# Designing a minibinder against bacterial arsenate reductase

Target, bacterial arsenate reductase: MSATPKVKIYHNPECGTSRNTLALIRNANIEPEIIEYLVNPPSKSELIQLIADAGLTVREAIRKNVDAYHDLELERDDWMDEQLLDFMLQHPILINRPFVVTELGTRLSRPSLK

Starting binder: SDEIFEFIEKFRIKIEENPEYIVELFEEFLEEIEAYVEENGGISEEEFFLIVILFVFILINYGEDDDELDDELFELAIDFLKRIQDS

Co-folded model of the target and the binder:
């Protein structure tokens, strides 16, 4: 009976943290399923589930240090979660990275890692 | 075993309270885990994977857009993994 979990990474190859995270997983002799979310963004329901599984609010899952965040004035506190999710799907660079999903996802802080 | 989990929880509390010392605290944590591995003649595959998941957590939450810190934490983690796999 194998305890080795399956790993999925929502990856941005242009981001150093995302590259280092992928390299770390591979150094553990795990070949993850790689989803390049800038090219193949998740569905809205998938994004909601990722955020919830990571233990985050929608706002915590938004990447702030990008032009889209400022251009869309996402710092305003009157945006509803539904609107923020729509912005993230229209502008996938806004999705904070990487999300790492594992079968053991509850061990450290529960669920999948952010 | 629960012992590795307890080391991890203690470490997470330390870095949450003192994030500016993340590198020093990580080095200290790695030394503690190496001592545990030496004392017990190894670690299980489950313990190894738990440590890998912790390293992923560290990179994602503390390595952010600071390339220098991100690379330093990554190198510490990789060097540790290589030492454990070789021993």
């Amino acid at each position: 009976m194998s305890a080795t979990p399956k790993v999925k990474i929502y990856h941005n190859p242009e981001c150093g943290t995302s590259r280092n995270t992928l390299a770390l997983i591979r150094n553990a002799n795990i070949e993850p399923e790689i989803i390049e979310y800038l090219v193949n963004p998740p569905s809205k329901s998938e994004l909601i589930q990722l955020i919830a599984d990571a233990g985050l609010t929608v706002r915590e899952a938004i990447r702030k240090n990008v032009d889209a965040y400022h251009d869309l004035e996402l710092e305003r506190d009157d945006w509803m979660d539904e609107q923020l999710l729509d912005f993230m799907l229209q502008h996938p660079i806004l999705i904070n990275r990487p999300f790492v999903v594992t079968e053991l996802g509850t061990r450290l802080s529960r669920p999948s890692l952010k | 075993s629960d012992e590795i989990f307890e080391f991890i929880e203690k470490f997470r509390i330390k870095i949450e309270e003192n994030p500016e010392y993340i590198v020093e605290l990580f080095e200290e944590f790695l030394e503690e885990i190496e001592a545990y591995v030496e004392e017990n003649g190894g670690i299980s595959e489950e313990e190894f994977f738990l440590i890998v998941i912790l390293f992923v957590f560290i990179l994602i939450n503390y390595g952010e857009d600071d390339d220098e810190l991100d690379d330093e934490l990554f190198e510490l983690a990789i060097d540790f993994l290589k030492r454990i796999q070789d021993s």

Every structure and every verdict on binding here is a prediction, and none has been measured.

## Helices 3 and 4 of the binder

Problem: What happens when the binder's Leu59 to Phe swap puts a ring in helix 3?

Solution: The variant is predicted to bind far worse. Leu59 lies against the target's Asn20 and Leu24, while Phe keeps only Asn20, and binder residues 53 and 57 lose the target's Leu113. The rigid ring may be too bulky to let the helix seat well. The starting design remains the baseline.

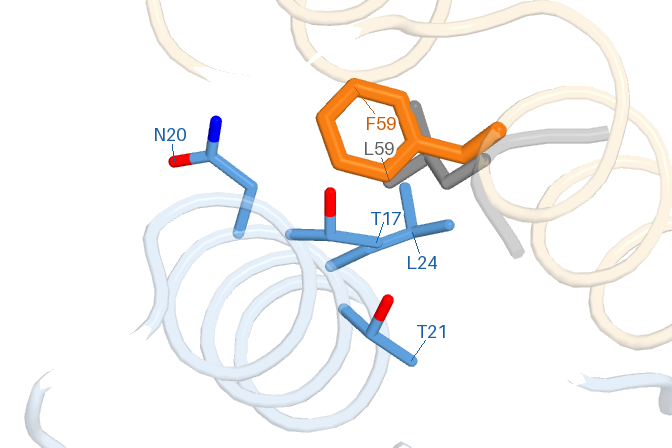
Leu59 to Phe beside the target's Thr17, Asn20, Thr21 and Leu24, with the old side chain gray, the new one orange and target residues blue. Each close-up shows one of several predicted models, with close polar atoms joined by dashes; the text follows the consensus of the predictions, so the two can differ.

Problem: How does Asp71 to Tyr fare in helix 4?

Solution: Predicted binding is about the same, so the baseline stands. Asp71 hydrogen bonds to the target's Asn20, and Tyr rests against that residue instead. Either kind of contact seems acceptable.

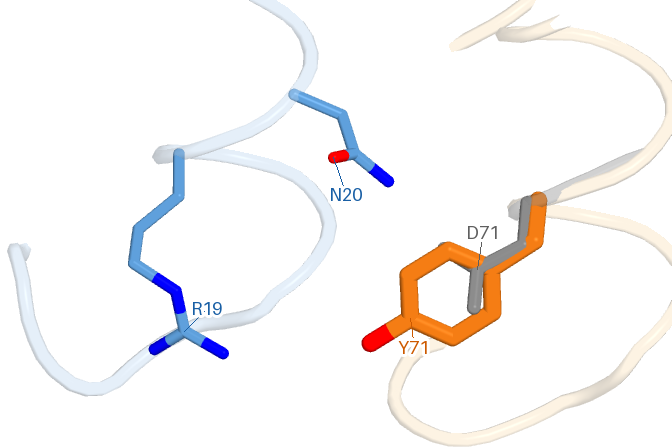
Asp71 to Tyr with the target's Arg19 and Asn20.

Problem: What does Ile78 to Arg do farther along that helix?

Solution: The calculation has no real preference, and Ile stays. Ile78 touches the target's Leu24 and Asn27, whereas Arg reaches only Asn27. The binder's Ala77 and Leu81 now meet Leu24, which may make up the loss.

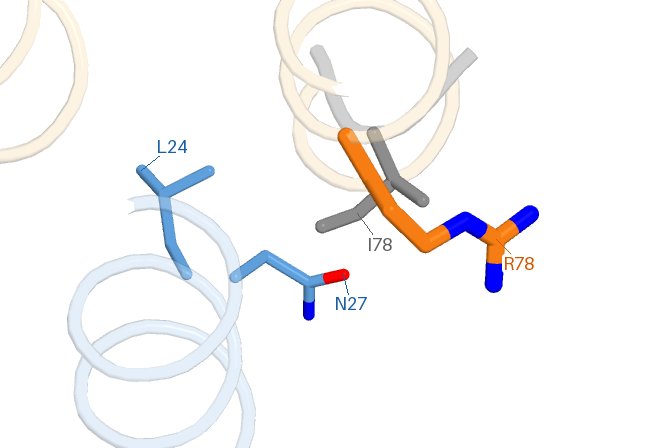
Ile78 to Arg with the target's Leu24 and Asn27.

Problem: Does the extra carbon of Val52 to Ile matter in helix 3?

Solution: The modelled interface is essentially unchanged. Both branched side chains sit against the target's Ala28, so the added carbon apparently finds little more to do. The baseline keeps Val.

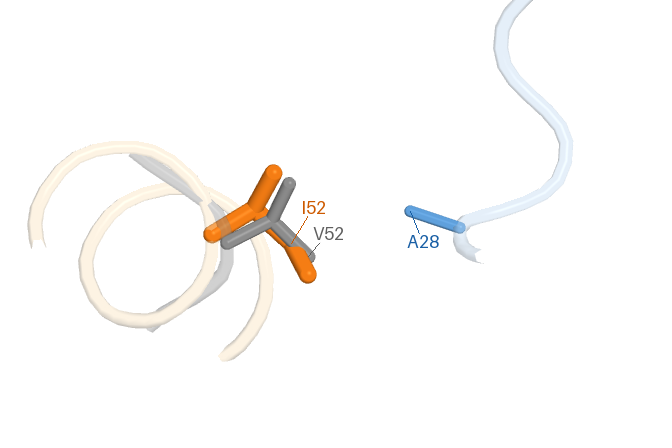
Val52 to Ile with the target's Ala28.

Problem: What follows from Phe74 to Glu in helix 4?

Solution: This variant is predicted to bind much more weakly and is dropped. Phe74 covers the target's Asn20, Ala23 and Leu24, but Glu retains only Asn20. More distant contacts with the target's Leu113 also go. A carboxylate, which prefers water, is probably a poor substitute for a ring on this largely nonpolar patch.

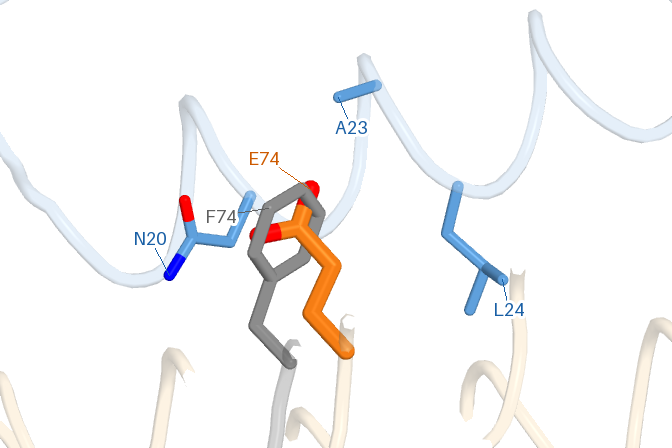
Phe74 to Glu with the target's Asn20, Ala23 and Leu24.

## The ends of helix 3 and their surroundings

Problem: Near the start of helix 3, what does Phe49 to Tyr achieve by adding a hydroxyl?

Solution: The modelled interface improves, and this variant becomes the baseline. Phe49 nestles among the target's Pro5, Val7, Ile30, Thr102 and Leu104. Tyr keeps Pro5 and Ile30, gives up the others and reaches Thr4. Meanwhile the binder's Ile53 picks up the target's Leu104, and its Ile60 picks up Thr21. A more polar tip may suit this edge of the site and let the helix settle differently.

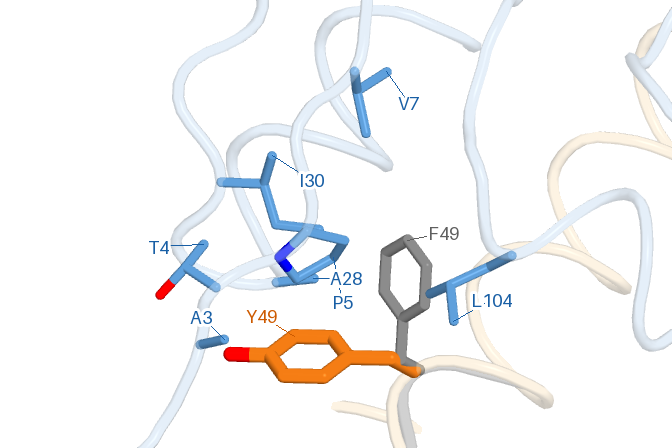
Phe49 to Tyr among target residues including Thr4, Pro5, Val7, Ile30 and Leu104.

Problem: What comes of combining Arg12 to Ile in helix 1 with Phe55 to Asn and Asn61 to Val in helix 3?

Solution: The variant is predicted to bind about as well as the baseline and is not kept. Ile12 gives up Arg's packing and backbone hydrogen bond at the target's Leu108, but also removes a positive charge from beside the target's Arg110. Asn55 only grazes the target's Leu24, which Phe covered, while Val61 gains contact with Arg107. The binder also repositions, so gains and losses may cancel.

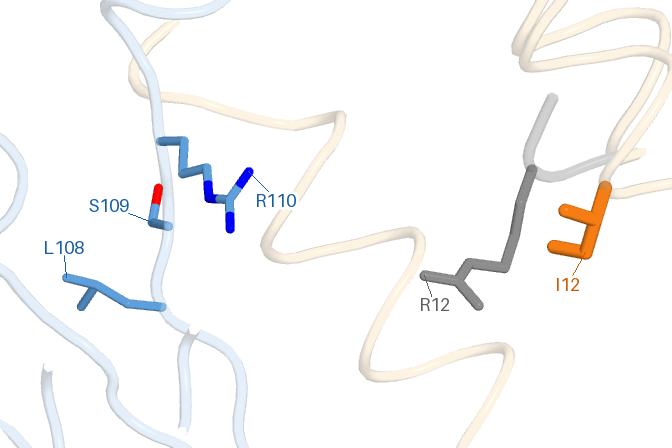
Arg12 to Ile with the target's Leu108, Ser109 and Arg110.

Problem: In the loop after helix 3, what is the effect of Glu64 to Leu?

Solution: The modelled interaction holds steady, and Glu stays. Its salt bridge to the target's Arg97 gives way to Leu lying against Thr17 and Arg97. The binder's neighboring Asp65 takes over the salt bridge, which may cushion the swap.

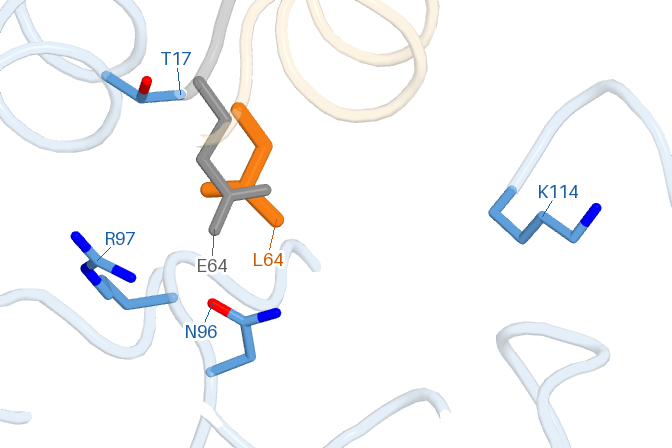
Glu64 to Leu with the target's Thr17, Asn96, Arg97 and Lys114.

Problem: How do Arg12 to Phe, Glu64 to Tyr and Phe74 to Ala behave together?

Solution: The calculation disfavors the combination, leaving the baseline in place. Phe12 trades the target's Leu108 for Leu113, and Tyr64 loses the Arg97 salt bridge and only brushes Thr17. Ala74, like Glu before it, lets go of the target's Ala23 and Leu24. That repeated loss makes position 74 a suspect, though this variant cannot isolate it.

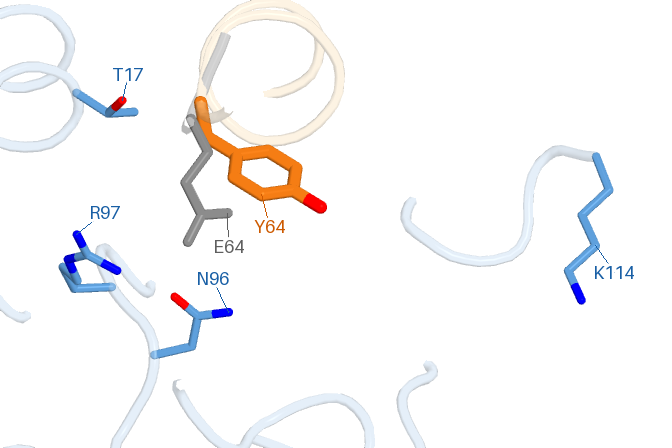
Glu64 to Tyr with the target's Thr17, Asn96, Arg97 and Lys114.

## The body of helix 3 and its neighbors

Problem: What happens when Arg12 to His, Leu59 to Phe and Asp70 to Glu arrive together?

Solution: The modelled interface deteriorates sharply, and the swaps are discarded. His12 meets the target's Leu113 instead of Leu108. Glu70 still hydrogen bonds to the target's Thr17 and Asn20 but loses the bond to Thr17's backbone, and the binder's Asp71 loses its bond to Asn20. Phe59 keeps Leu's contacts with the target's Asn20 and Thr21 and adds Leu24. Both Phe59 variants thus fare badly whether or not the ring reaches Leu24, which suggests a problem of shape, although the other swaps may contribute here.

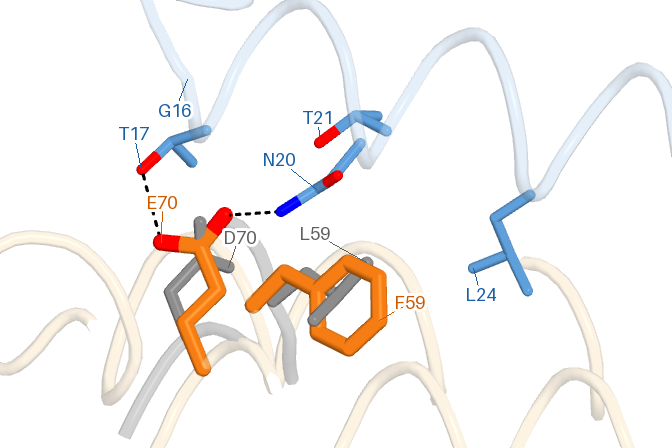
Asp70 to Glu and Leu59 to Phe with the target's Gly16, Thr17, Asn20, Thr21 and Leu24.

Problem: What does trimming a side chain with Leu54 to Ala do?

Solution: The variant is predicted to bind worse, so Leu stays. Both side chains make only glancing contact with the target's Leu108, and the contacts do not explain the result. Leu54 might help support the binder's own fold.

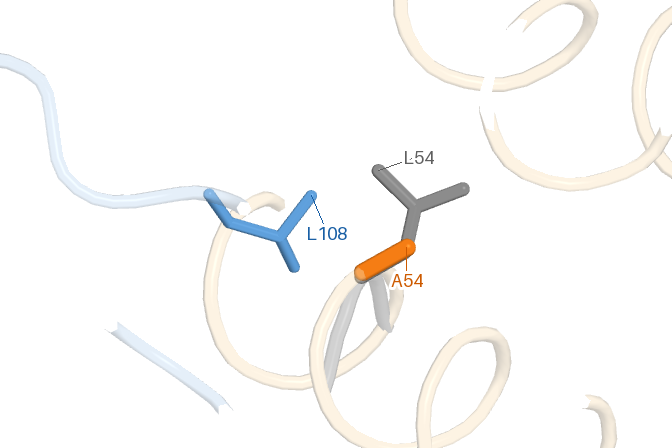
Leu54 to Ala with the target's Leu108.

Problem: And what of Phe57 to His, a smaller and more polar ring?

Solution: Predicted binding scarcely moves, and the baseline is retained. Phe57 leans on the target's Leu113, while His finds no lasting partner. That contact appears dispensable in this arrangement.

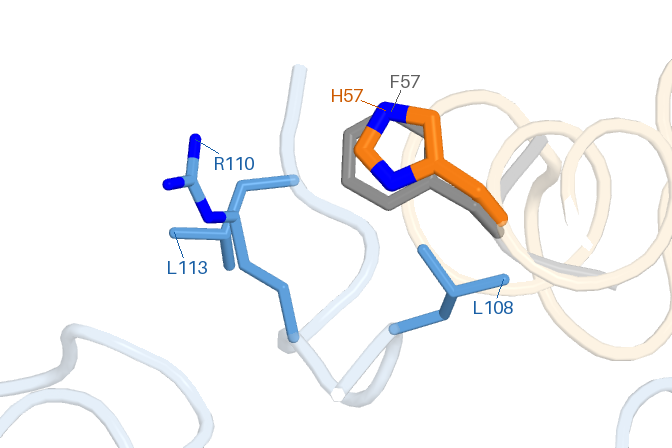
Phe57 to His with the target's Leu108, Arg110 and Leu113.

Problem: How does helix 3 respond to Phe55 to Tyr, Leu59 to Pro and Ile60 to Met?

Solution: The modelled interaction gets much weaker, and none is kept. Position 55 loses the target's Leu24, and position 59 loses Asn20 and Thr21. Met60 leaves Ile's place against the target's Thr21, Pro98 and Val100 and merely skims Arg107, Pro111 and Ser112 as the binder moves. Proline cannot donate a backbone hydrogen bond, so a distorted helix is plausible, but the swaps are not tested separately.

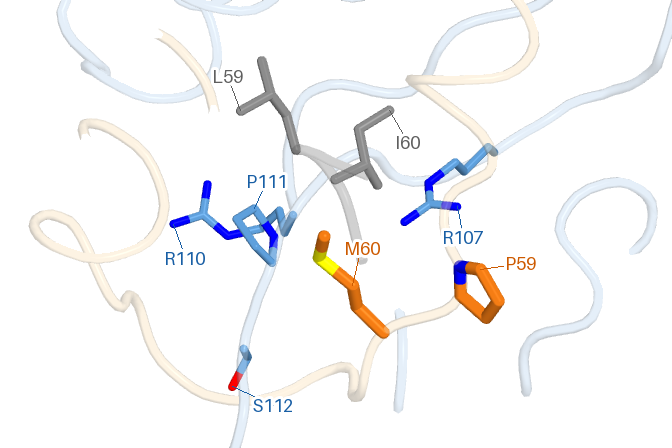
Ile60 to Met and Leu59 to Pro near the target's Arg107, Arg110, Pro111 and Ser112, with the old binder overlaid on the new placement.

Problem: What results from Tyr49 to Arg, Ile60 to Leu and Asn61 to Asp on the same helix?

Solution: This variant is predicted to bind more tightly and becomes the baseline. Arg49 exchanges Tyr's packing for a hydrogen bond to the backbone of the target's Pro5 and a salt bridge with Glu103. Leu60 keeps the target's Pro98 and Val100, leaves Thr21, adds Arg107 and Ser109, and forms a backbone hydrogen bond with Arg110. Asp61 pairs with the target's Arg107, where Asn only brushed Lys114. The binder settles into a new position, plausibly held by complementary charges at both ends of the helix, though no single swap can claim the gain.

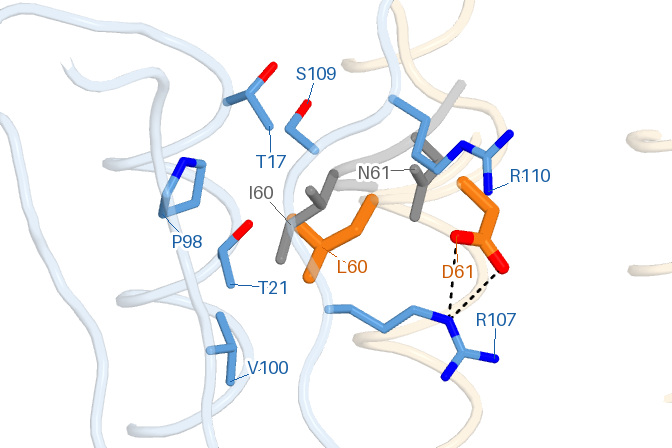
Ile60 to Leu and Asn61 to Asp among target residues including Pro98, Val100, Arg107, Ser109 and Arg110.

## The loop and the start of helix 4

Problem: Does shortening the loop's side chain with Glu64 to Asp make a difference?

Solution: The calculation rates the two about equally, so Glu remains. In this baseline's model Glu64 only grazes the target's Thr17, and Asp is similarly light on Thr17 and Pro111. With the charge preserved, side-chain length seems to matter little.

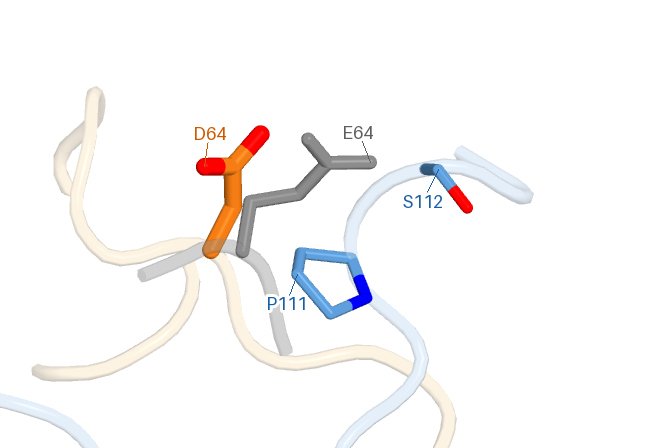
Glu64 to Asp with the target's Pro111 and Ser112.

Problem: What does Asp70 to Asn do by removing a charge from helix 4?

Solution: The calculation favors this swap, and it joins the baseline. Like Asp, Asn lies against the target's Thr17 and hydrogen bonds to Asn20, although the hydrogen bond to Thr17 goes. Elsewhere the binder's Pro19, Leu59 and Tyr62 gain the target's Leu113, Leu24 and Ser112, respectively. A neutral amide may be easier than a carboxylate to withdraw from water beside these uncharged partners.

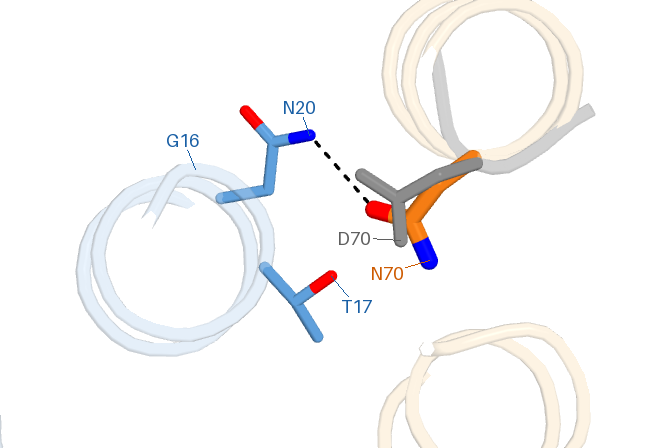
Asp70 to Asn with the target's Gly16, Thr17 and Asn20.

Problem: How does the loop take Asp65 to Phe?

Solution: The variant is predicted to bind far more weakly and is set aside. Neither side chain does more than skim the target's Pro111, so direct contacts explain little. The binder's Arg49, Phe57 and Tyr62 lose packing with the target's Glu103, Gly105 and Ser112, respectively. Perhaps the ring alters the loop's shape, or the lost negative charge matters near the target's Arg110.

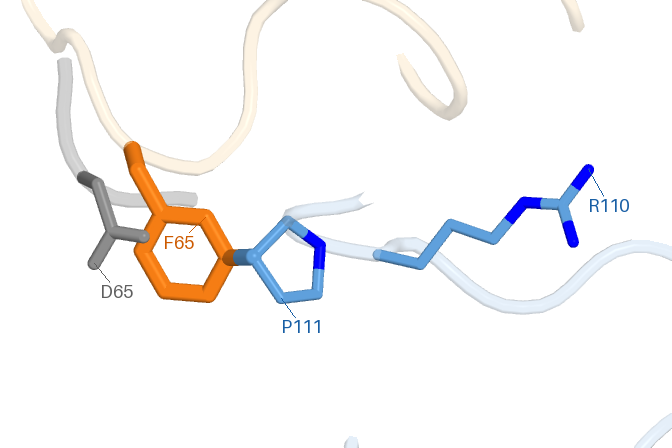
Asp65 to Phe with the target's Arg110 and Pro111.

## The complete interface

The best design carries Phe49 to Arg (by way of Tyr), Ile60 to Leu, Asn61 to Asp and Asp70 to Asn. It is predicted to bind far better than the starting design, and its interface is modelled with confidence.

Final binder: SDEIFEFIEKFRIKIEENPEYIVELFEEFLEEIEAYVEENGGISEEEFRLIVILFVFILLDYGEDDDELNDELFELAIDFLKRIQDS

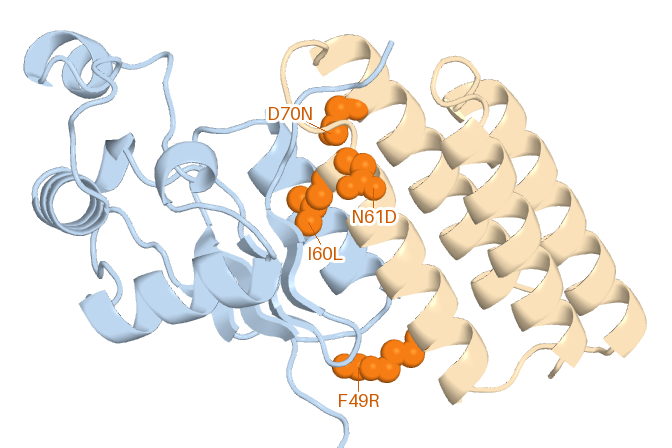
The final complex, with the target pale blue, the binder pale orange and side chains that differ from the start as orange spheres.

The predictions favor a nonpolar center with polar, complementary edges. On the binder, Phe74 covers the target's Ala23 and Leu24, Leu59 fits against Asn20 and Leu24, and Leu60 meets Pro98 and Val100. The binder's Val52, Ile53 and Val56 fill out this surface with branched hydrophobic side chains.

At the edges, the favored design places a positive Arg49 by the target's Glu103, a negative Asp61 by Arg107 and Arg110, and a neutral, hydrogen-bonding Asn70 by Asn20. The support for Arg49, Leu60 and Asp61 applies to them as a group. Binder positions 52, 57, 64, 71 and 78 tolerate the single swaps tried, without predicted gain.

The calculations argue against Phe at binder position 59 or 65, Glu at 74 and Ala at 54. Proline within helix 3 and Ala at 74 also look unwise, though each appears only alongside other swaps.